Substitutions in an antibody Fv against a GIY-YIG nuclease family protein

The target is a GIY-YIG nuclease family protein from Enterobacteriaceae: IMNIKMEQFIYITKIRHIATGNTFIKLGYTNDMVRRCNELINHNTQFEFEDWQLYKQYNKNTGYRAIETKIHKQNRDYCANLTKEVMPDGNTECYPAHYENWFIAELSRYNFDRIF

The starting Fv, with each chain numbered sequentially: VH: QVQLVQSGAEVKKPGSSVKVSCKASGGSFDDSIFSWVRQAPGQGLEYLGWIFHLINFEKYNEKFKGRVTITADKSTSTAYMELSSLRSEDTAVYYCARNDVSSEEASALSYWGQGTMVTVSS VL: DVVMTQSPLSLPVTLGQPASISCRSSQSVRYSNGINYLYWFQQRPGQSPRRLIYKHSNRDSGVPDRFSGSGSGTDFTLKISRVEAEDVGVYYCMQDLFFPPTFGQGTKLEIK

Backbone model:
Amino acid sequence: IMNIKMEQFIYITKIRHIATGNTFIKLGYTNDMVRRCNELINHNTQFEFEDWQLYKQYNKNTGYRAIETKIHKQNRDYCANLTKEVMPDGNTECYPAHYENWFIAELSRYNFDRIF
Amino acid sequence: QVQLVQSGAEVKKPGSSVKVSCKASGGSFDDSIFSWVRQAPGQGLEYLGWIFHLINFEKYNEKFKGRVTITADKSTSTAYMELSSLRSEDTAVYYCARNDVSSEEASALSYWGQGTMVTVSS
Amino acid sequence: DVVMTQSPLSLPVTLGQPASISCRSSQSVRYSNGINYLYWFQQRPGQSPRRLIYKHSNRDSGVPDRFSGSGSGTDFTLKISRVEAEDVGVYYCMQDLFFPPTFGQGTKLEIK
């Protein structure tokens, strides 16, 4: 059985906490965007998921998860610090929405370009 | 190299549907986003939507609100666009266009099919 | 939707003379990564559109060097340094930062 290699992506999604109206972005890694979108939406029922951006490096298909981890480590001080009770899936990877442009620039520094 | 060949012209009645095909050759189907753009006679260009088959992701221009469906079939290397509830103002040449996510020069509508004329008349 | 406004809409040019086409967007198409998601297309009579310029200033392979793109943010220009007979057609700008991508009205270039 041939093992089909899945393409890797980094995504940014804009989210809004329904009860408070507060907005955030989540930066993450995936090799299956549809599955990940469904997981995030289904697990995080206190949030509306409003927008999705997908990023890829030209001519490089490896190491995306490590880059995603580095970006979170380098920016830990800006984390929104959502609790697991509020956001069960991905709570440590969210930032106040006003940092969106900062993280887009971080991805550009690692040679990621926007697909959509 | 990369080539997109579309299905032939169609004449349709109002209220019916049309499905246009776009057969791709060259390049990698898995790296491709297929877009559909139309041009009414003597008019400019209007974007309908796109599909990225590899991740099963698609997006549609809200102007068409549920009337357009874009699909892809890797086994035949073919993308499709279906437009339902046709009206006379849907008379246009429908183009498929392709970009590859792995190449910057191959981004954003870098390759175009020959176009498919769809005429909607009563 | 982002509105793309081209001027002029009709551009008669004498062979060998320069031509300049303006494109203005209702919102900046320069993203926070510094890239302008602005594209230029040529449509010769009876043909499909052909991309000439991507990301505002990069010439596609096979496009003559007499074509150049410039600008940033909301204001962009396509220039043809010396118009040739084969340049007849309609030119469109397009933005691809905001969904849906939107096109200008087109500029019809003619030889006078």

All structures and binding changes here come from computational prediction, and none is measured.

Q: Is heavy-chain S102->L + light-chain Y31->F worth making?

A: Probably, since a gain in binding is predicted. In CDR-H3, serine only grazes target Y58, whereas the larger, nonpolar leucine lies against target M2, I4, E7 and F9. Heavy-chain F52 also gains contact with target I4. Light-chain position 31 rests on target I104 with either ring. The leucine is the likelier cause, though this trial cannot separate the two. Both substitutions carry forward.

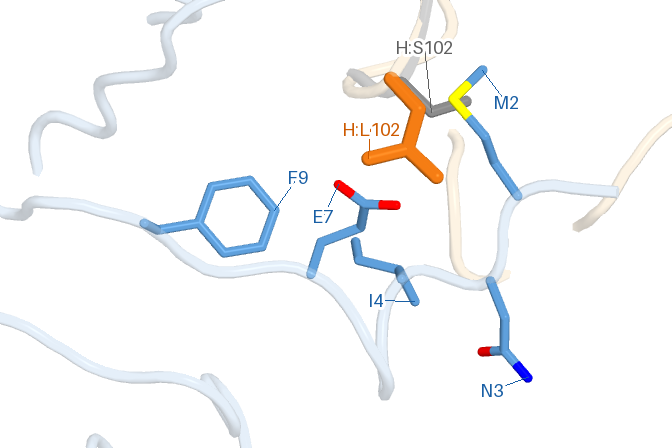
Heavy-chain S102->L near target M2, I4, E7 and F9, with the old binder overlaid on the new pose, the old side chain gray, the new one orange and target residues blue. Throughout, dashed lines are the polar contacts of just the one model drawn; the discussion ignores those that don't recur across predictions.

Q: What consequence does heavy-chain S103->T + light-chain S32->T have for binding?

A: Essentially none is predicted. Heavy-chain position 103 still only brushes the target. Light-chain position 32 gives up its hydrogen bond to target S108, and light-chain D96 loses a backbone hydrogen bond with target R114, suggesting that neither bond is decisive. The best design so far is unchanged.

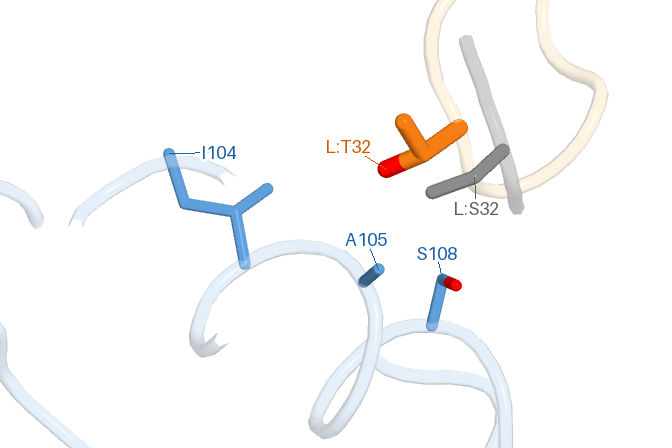
Light-chain S32->T beside target I104, A105 and S108.

Q: Could heavy-chain F52->L + heavy-chain E105->K + light-chain N33->D give a tighter hold?

A: No, the predicted hold is far looser, and the substitutions are dropped. Beforehand, heavy-chain F52 sits against target I4 and F116, light-chain N33 meets target S108, and heavy-chain E105 has no steady partner. The variant cannot be placed reliably, so its contacts are unknown. The lost ring or either charge change could be responsible.

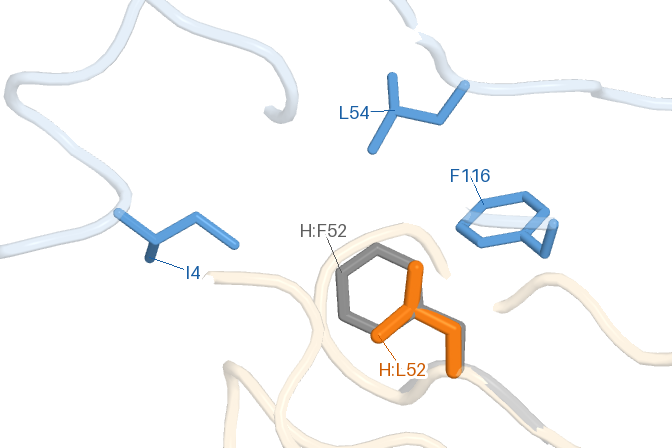
Heavy-chain F52->L overlaid on the earlier pose, near target I4, L54 and F116.

Q: How does heavy-chain I33->F + heavy-chain L54->I + light-chain F31->Y rate as a modification?

A: Very harmful, by prediction, so it is set aside. In the best design so far, heavy-chain I33 touches target F116, heavy-chain L54 touches target I4 and V34, and light-chain F31 touches target I104. No dependable structure emerges for the variant. The tyrosine simply restores a starting residue, so crowding from the new ring at heavy-chain position 33 is a reasonable but unproven suspicion.

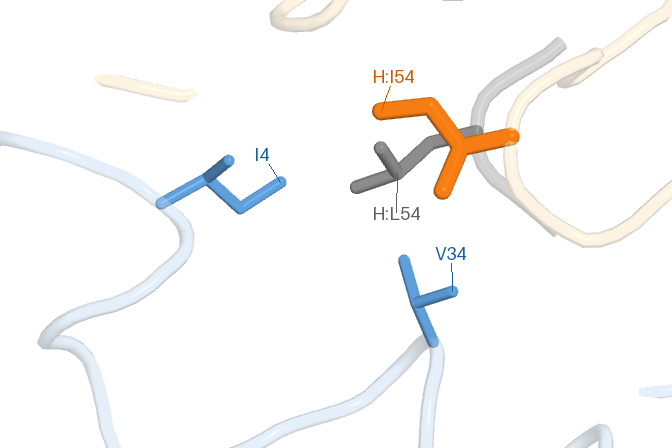
Heavy-chain L54->I overlaid on the earlier pose, near target I4 and V34.

Q: Is heavy-chain I33->Y + I55->F + F57->R tolerated without loss of affinity?

A: No, predicted affinity falls sharply, and nothing is kept. Heavy-chain I33 normally meets target F116, while in CDR-H2, I55 fits against target M33, C37 and W52, and F57 covers target E50, D51 and W52. Arginine might seem suited to those acidic residues, but it sacrifices an aromatic face, and the two new rings may be too bulky. With the variant's placement uncertain, these remain guesses.

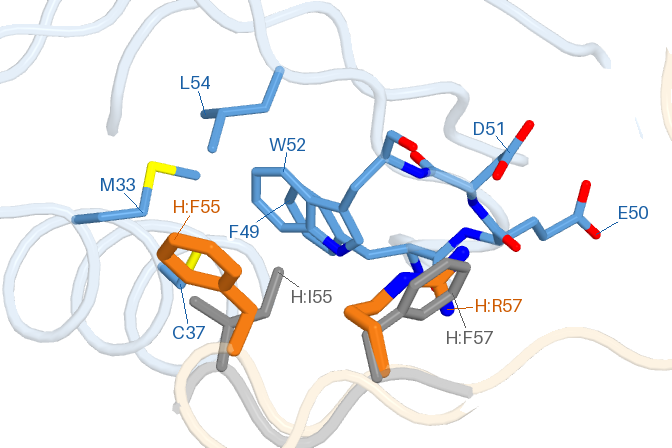
Heavy-chain I55->F + F57->R overlaid on the earlier pose, near target M33, C37, E50, D51 and W52.

Q: Should I worry that heavy-chain K59->V + heavy-chain L102->M + light-chain S32->T might wreck binding?

A: Yes, binding is predicted to worsen greatly, with no trustworthy arrangement of the complex. Valine cannot keep the salt bridge from heavy-chain K59 to target D51, and flexible methionine may fit target M2, I4, E7 and F9 less well than leucine. The threonine, beside target S108, appears in an earlier neutral trial, which points toward the heavy-chain pair. All three are discarded.

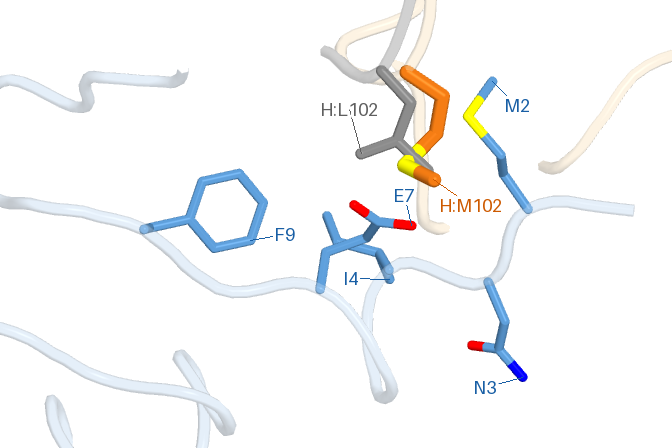
Heavy-chain L102->M overlaid on the earlier pose, near target M2, I4, E7 and F9.

Q: Would heavy-chain I55->F + V101->Y + S103->Y be worthwhile?

A: Probably not, as predicted binding drops steeply. Heavy-chain I55 already fits against target M33, C37 and W52, and heavy-chain V101 against target I4 and I115, while heavy-chain S103 skims target Y58. Large rings may overfill these sites, although the variant yields no reliable structure to confirm it. The best design so far stands.

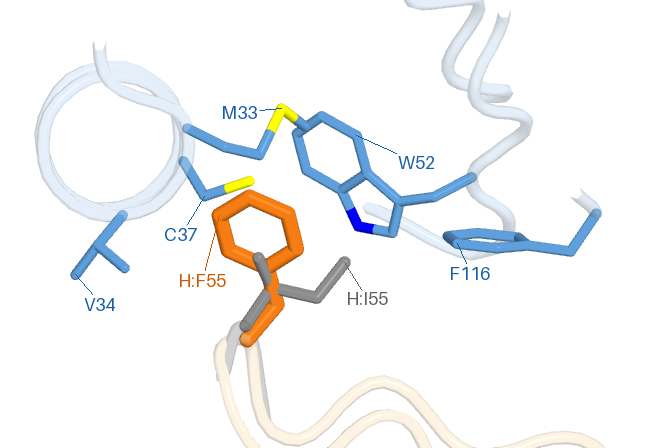
Heavy-chain I55->F overlaid on the earlier pose, near target M33, V34, C37 and W52.

Q: What does heavy-chain L54->I + heavy-chain V101->I + light-chain F31->I do to binding?

A: Modelled binding becomes stronger, and all three carry forward. Heavy-chain I54 keeps target I4 and V34. Heavy-chain I101, one carbon larger than valine, adds target F9 to I4 and I115. Light-chain position 31 shifts its packing from target I104 toward S108.

Hydrogen bonds to the target backbone also appear, from heavy-chain D31 to I4 and from light-chain N33 to S108, although heavy-chain L102 loses target I4. A closer overall fit plausibly explains the gain, but no single substitution can claim it.

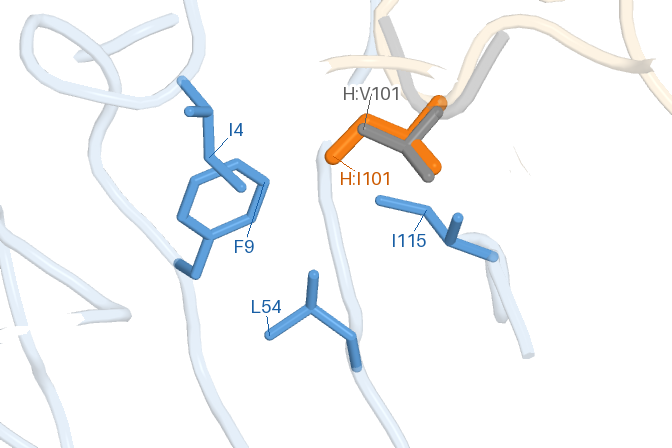
Heavy-chain V101->I among target I4, F9, L54 and I115.

Q: Might heavy-chain W50->M + heavy-chain S103->V + light-chain L97->M tighten the grip?

A: Yes, a tighter grip is predicted, making this the best design so far. Heavy-chain M50 hardly reaches target F116, where tryptophan made full contact, and heavy-chain F57 now settles against that residue. Heavy-chain position 103 still skims target Y58, and light-chain position 97 keeps its backbone hydrogen bond with target R114. The smaller M50 may make room for F57, but the contacts do not clearly explain the gain.

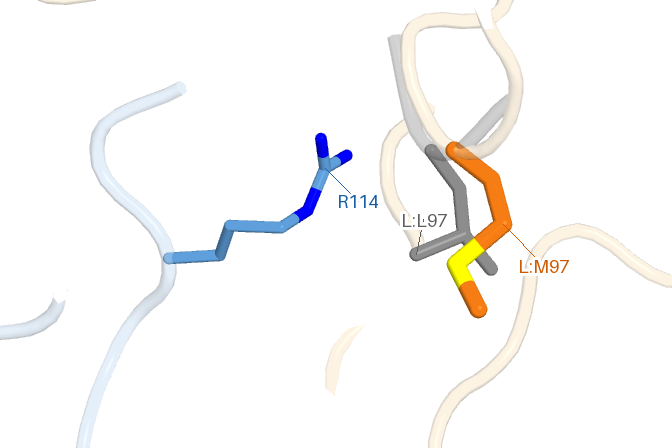
Light-chain L97->M beside target R114.

Q: How should heavy-chain D31->Y + E104->W be rated?

A: Harmful, according to the prediction, and neither is kept. Tryptophan looks attractive locally: it stays on target Y58 and replaces a like-charge pairing with a hydrogen bond to target D113. However, tyrosine loses the aspartate's bond to the backbone of target I4, heavy-chain F52 loses target I4, and heavy-chain L102 loses target M2. Loosening around the target's N-terminal stretch seems to outweigh any local benefit.

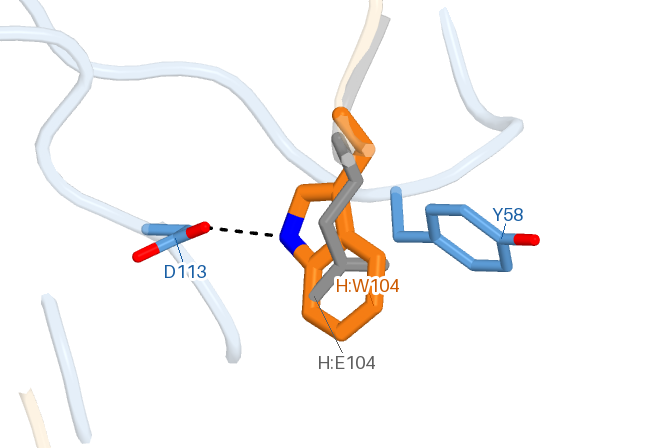
Heavy-chain E104->W beside target Y58 and D113.

Q: Can the binder take heavy-chain I55->L + heavy-chain V103->I + light-chain I31->F without losing affinity?

A: No, computed affinity declines, so the set is dropped. Heavy-chain L55 keeps target M33 but trades C37 and W52 for V34, and heavy-chain I103 remains peripheral. Light-chain F31 touches target I104 and S108, as isoleucine does in the best design so far, but light-chain N33 loses its bond to the backbone of target S108. Either disturbance could account for the decline.

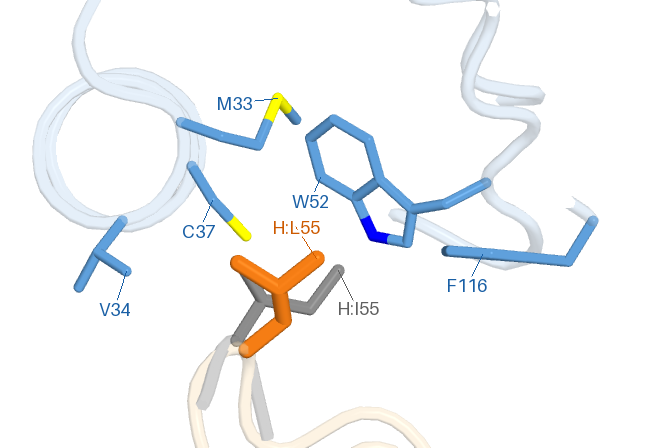
Heavy-chain I55->L near target M33, V34, C37 and W52.

Q: Is there reason to fear heavy-chain V103->I + light-chain H56->A + light-chain D96->T?

A: No, predicted binding stays about level. Heavy-chain position 103 grazes target Y58 either way, and light-chain position 56 has no lasting contact before or after. Light-chain T96 loses the backbone hydrogen bond with target R114, which again looks dispensable. With no gain, the best design so far stays.

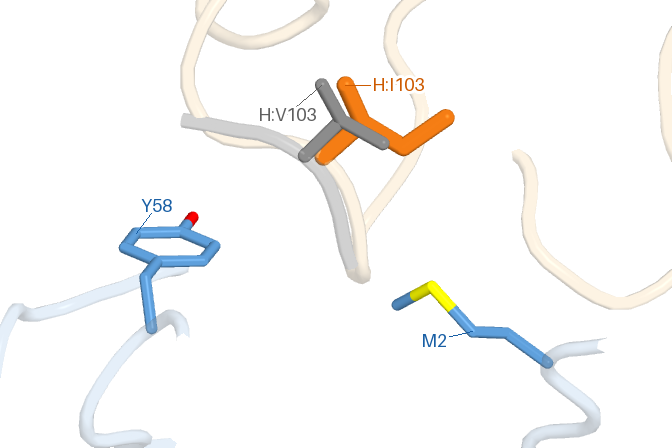
Heavy-chain V103->I near target M2 and Y58.

Q: Is it worth trying heavy-chain I55->L + light-chain I31->F?

A: Probably not, because binding is predicted to fall even with heavy-chain V103 untouched. Leucine meets target M33, V34 and C37 but again misses W52. Phenylalanine adds target Y55 to I104 and S108, yet light-chain N33 again loses its bond to the target backbone. Isoleucine's shape seems to matter at one or both sites, and both isoleucines stay.

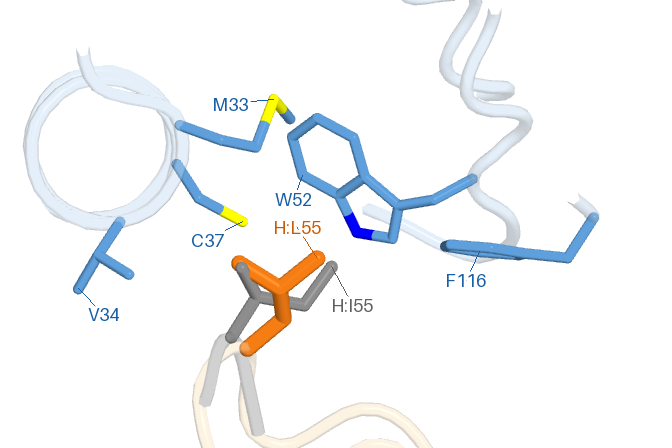
Heavy-chain I55->L with target M33, V34, C37, W52 and F116.

Q: What effect does heavy-chain F52->L + light-chain H56->A + light-chain D96->T have on binding?

A: Little or none is expected, and the set is not adopted. Heavy-chain L52 keeps target F116 but loses I4, while heavy-chain D31 picks up target N3. Neither new light-chain residue holds a steady contact. This suggests that the earlier large loss involving F52->L owes more to the accompanying charge changes, although the surrounding design also differs.

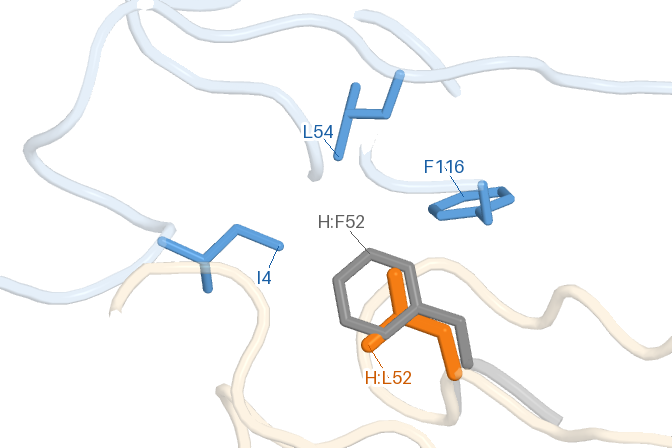
Heavy-chain F52->L near target I4, L54 and F116.

The best design overall comes from the ninth trial and is predicted to bind far better than the start, with a confidently modelled interface. It carries heavy-chain W50->M + L54->I + V101->I + S102->L + S103->V and light-chain Y31->I + L97->M.

Its sequence: VH: QVQLVQSGAEVKKPGSSVKVSCKASGGSFDDSIFSWVRQAPGQGLEYLGMIFHIINFEKYNEKFKGRVTITADKSTSTAYMELSSLRSEDTAVYYCARNDILVEEASALSYWGQGTMVTVSS VL: DVVMTQSPLSLPVTLGQPASISCRSSQSVRISNGINYLYWFQQRPGQSPRRLIYKHSNRDSGVPDRFSGSGSGTDFTLKISRVEAEDVGVYYCMQDMFFPPTFGQGTKLEIK

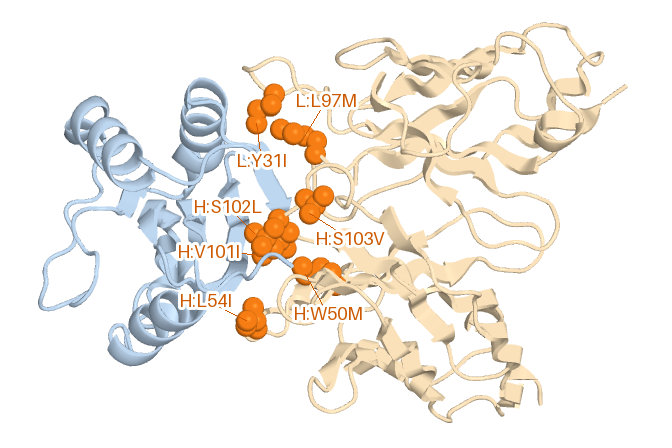
The final complex, with the target pale blue, the binder pale orange and side chains that differ from the start as orange spheres.

For this target, the predictions favor closely fitted nonpolar side chains of moderate size. Heavy-chain I54, I101 and L102 together cover target M2, I4, F9, V34 and I115. Heavy-chain I55 fits target M33, C37 and W52, and light-chain I31 meets target I104 and S108. Heavy-chain I33, F52 and F57 surround target F116, with leucine apparently acceptable at position 52.

The favored polar contacts are salt bridges from heavy-chain K59 to target D51 and from light-chain K55 to target D113, plus hydrogen bonds to the target backbone from heavy-chain D31 and light-chain N33 and Y37. Heavy-chain position 103 and light-chain positions 32, 56 and 96 seem to tolerate modest changes.

The predictions argue against new aromatic rings at heavy-chain positions 31, 33, 55 and 101, against pairing heavy-chain L55 with light-chain F31, and against giving up heavy-chain F57 or K59. Each warning rests on substitutions made in combination.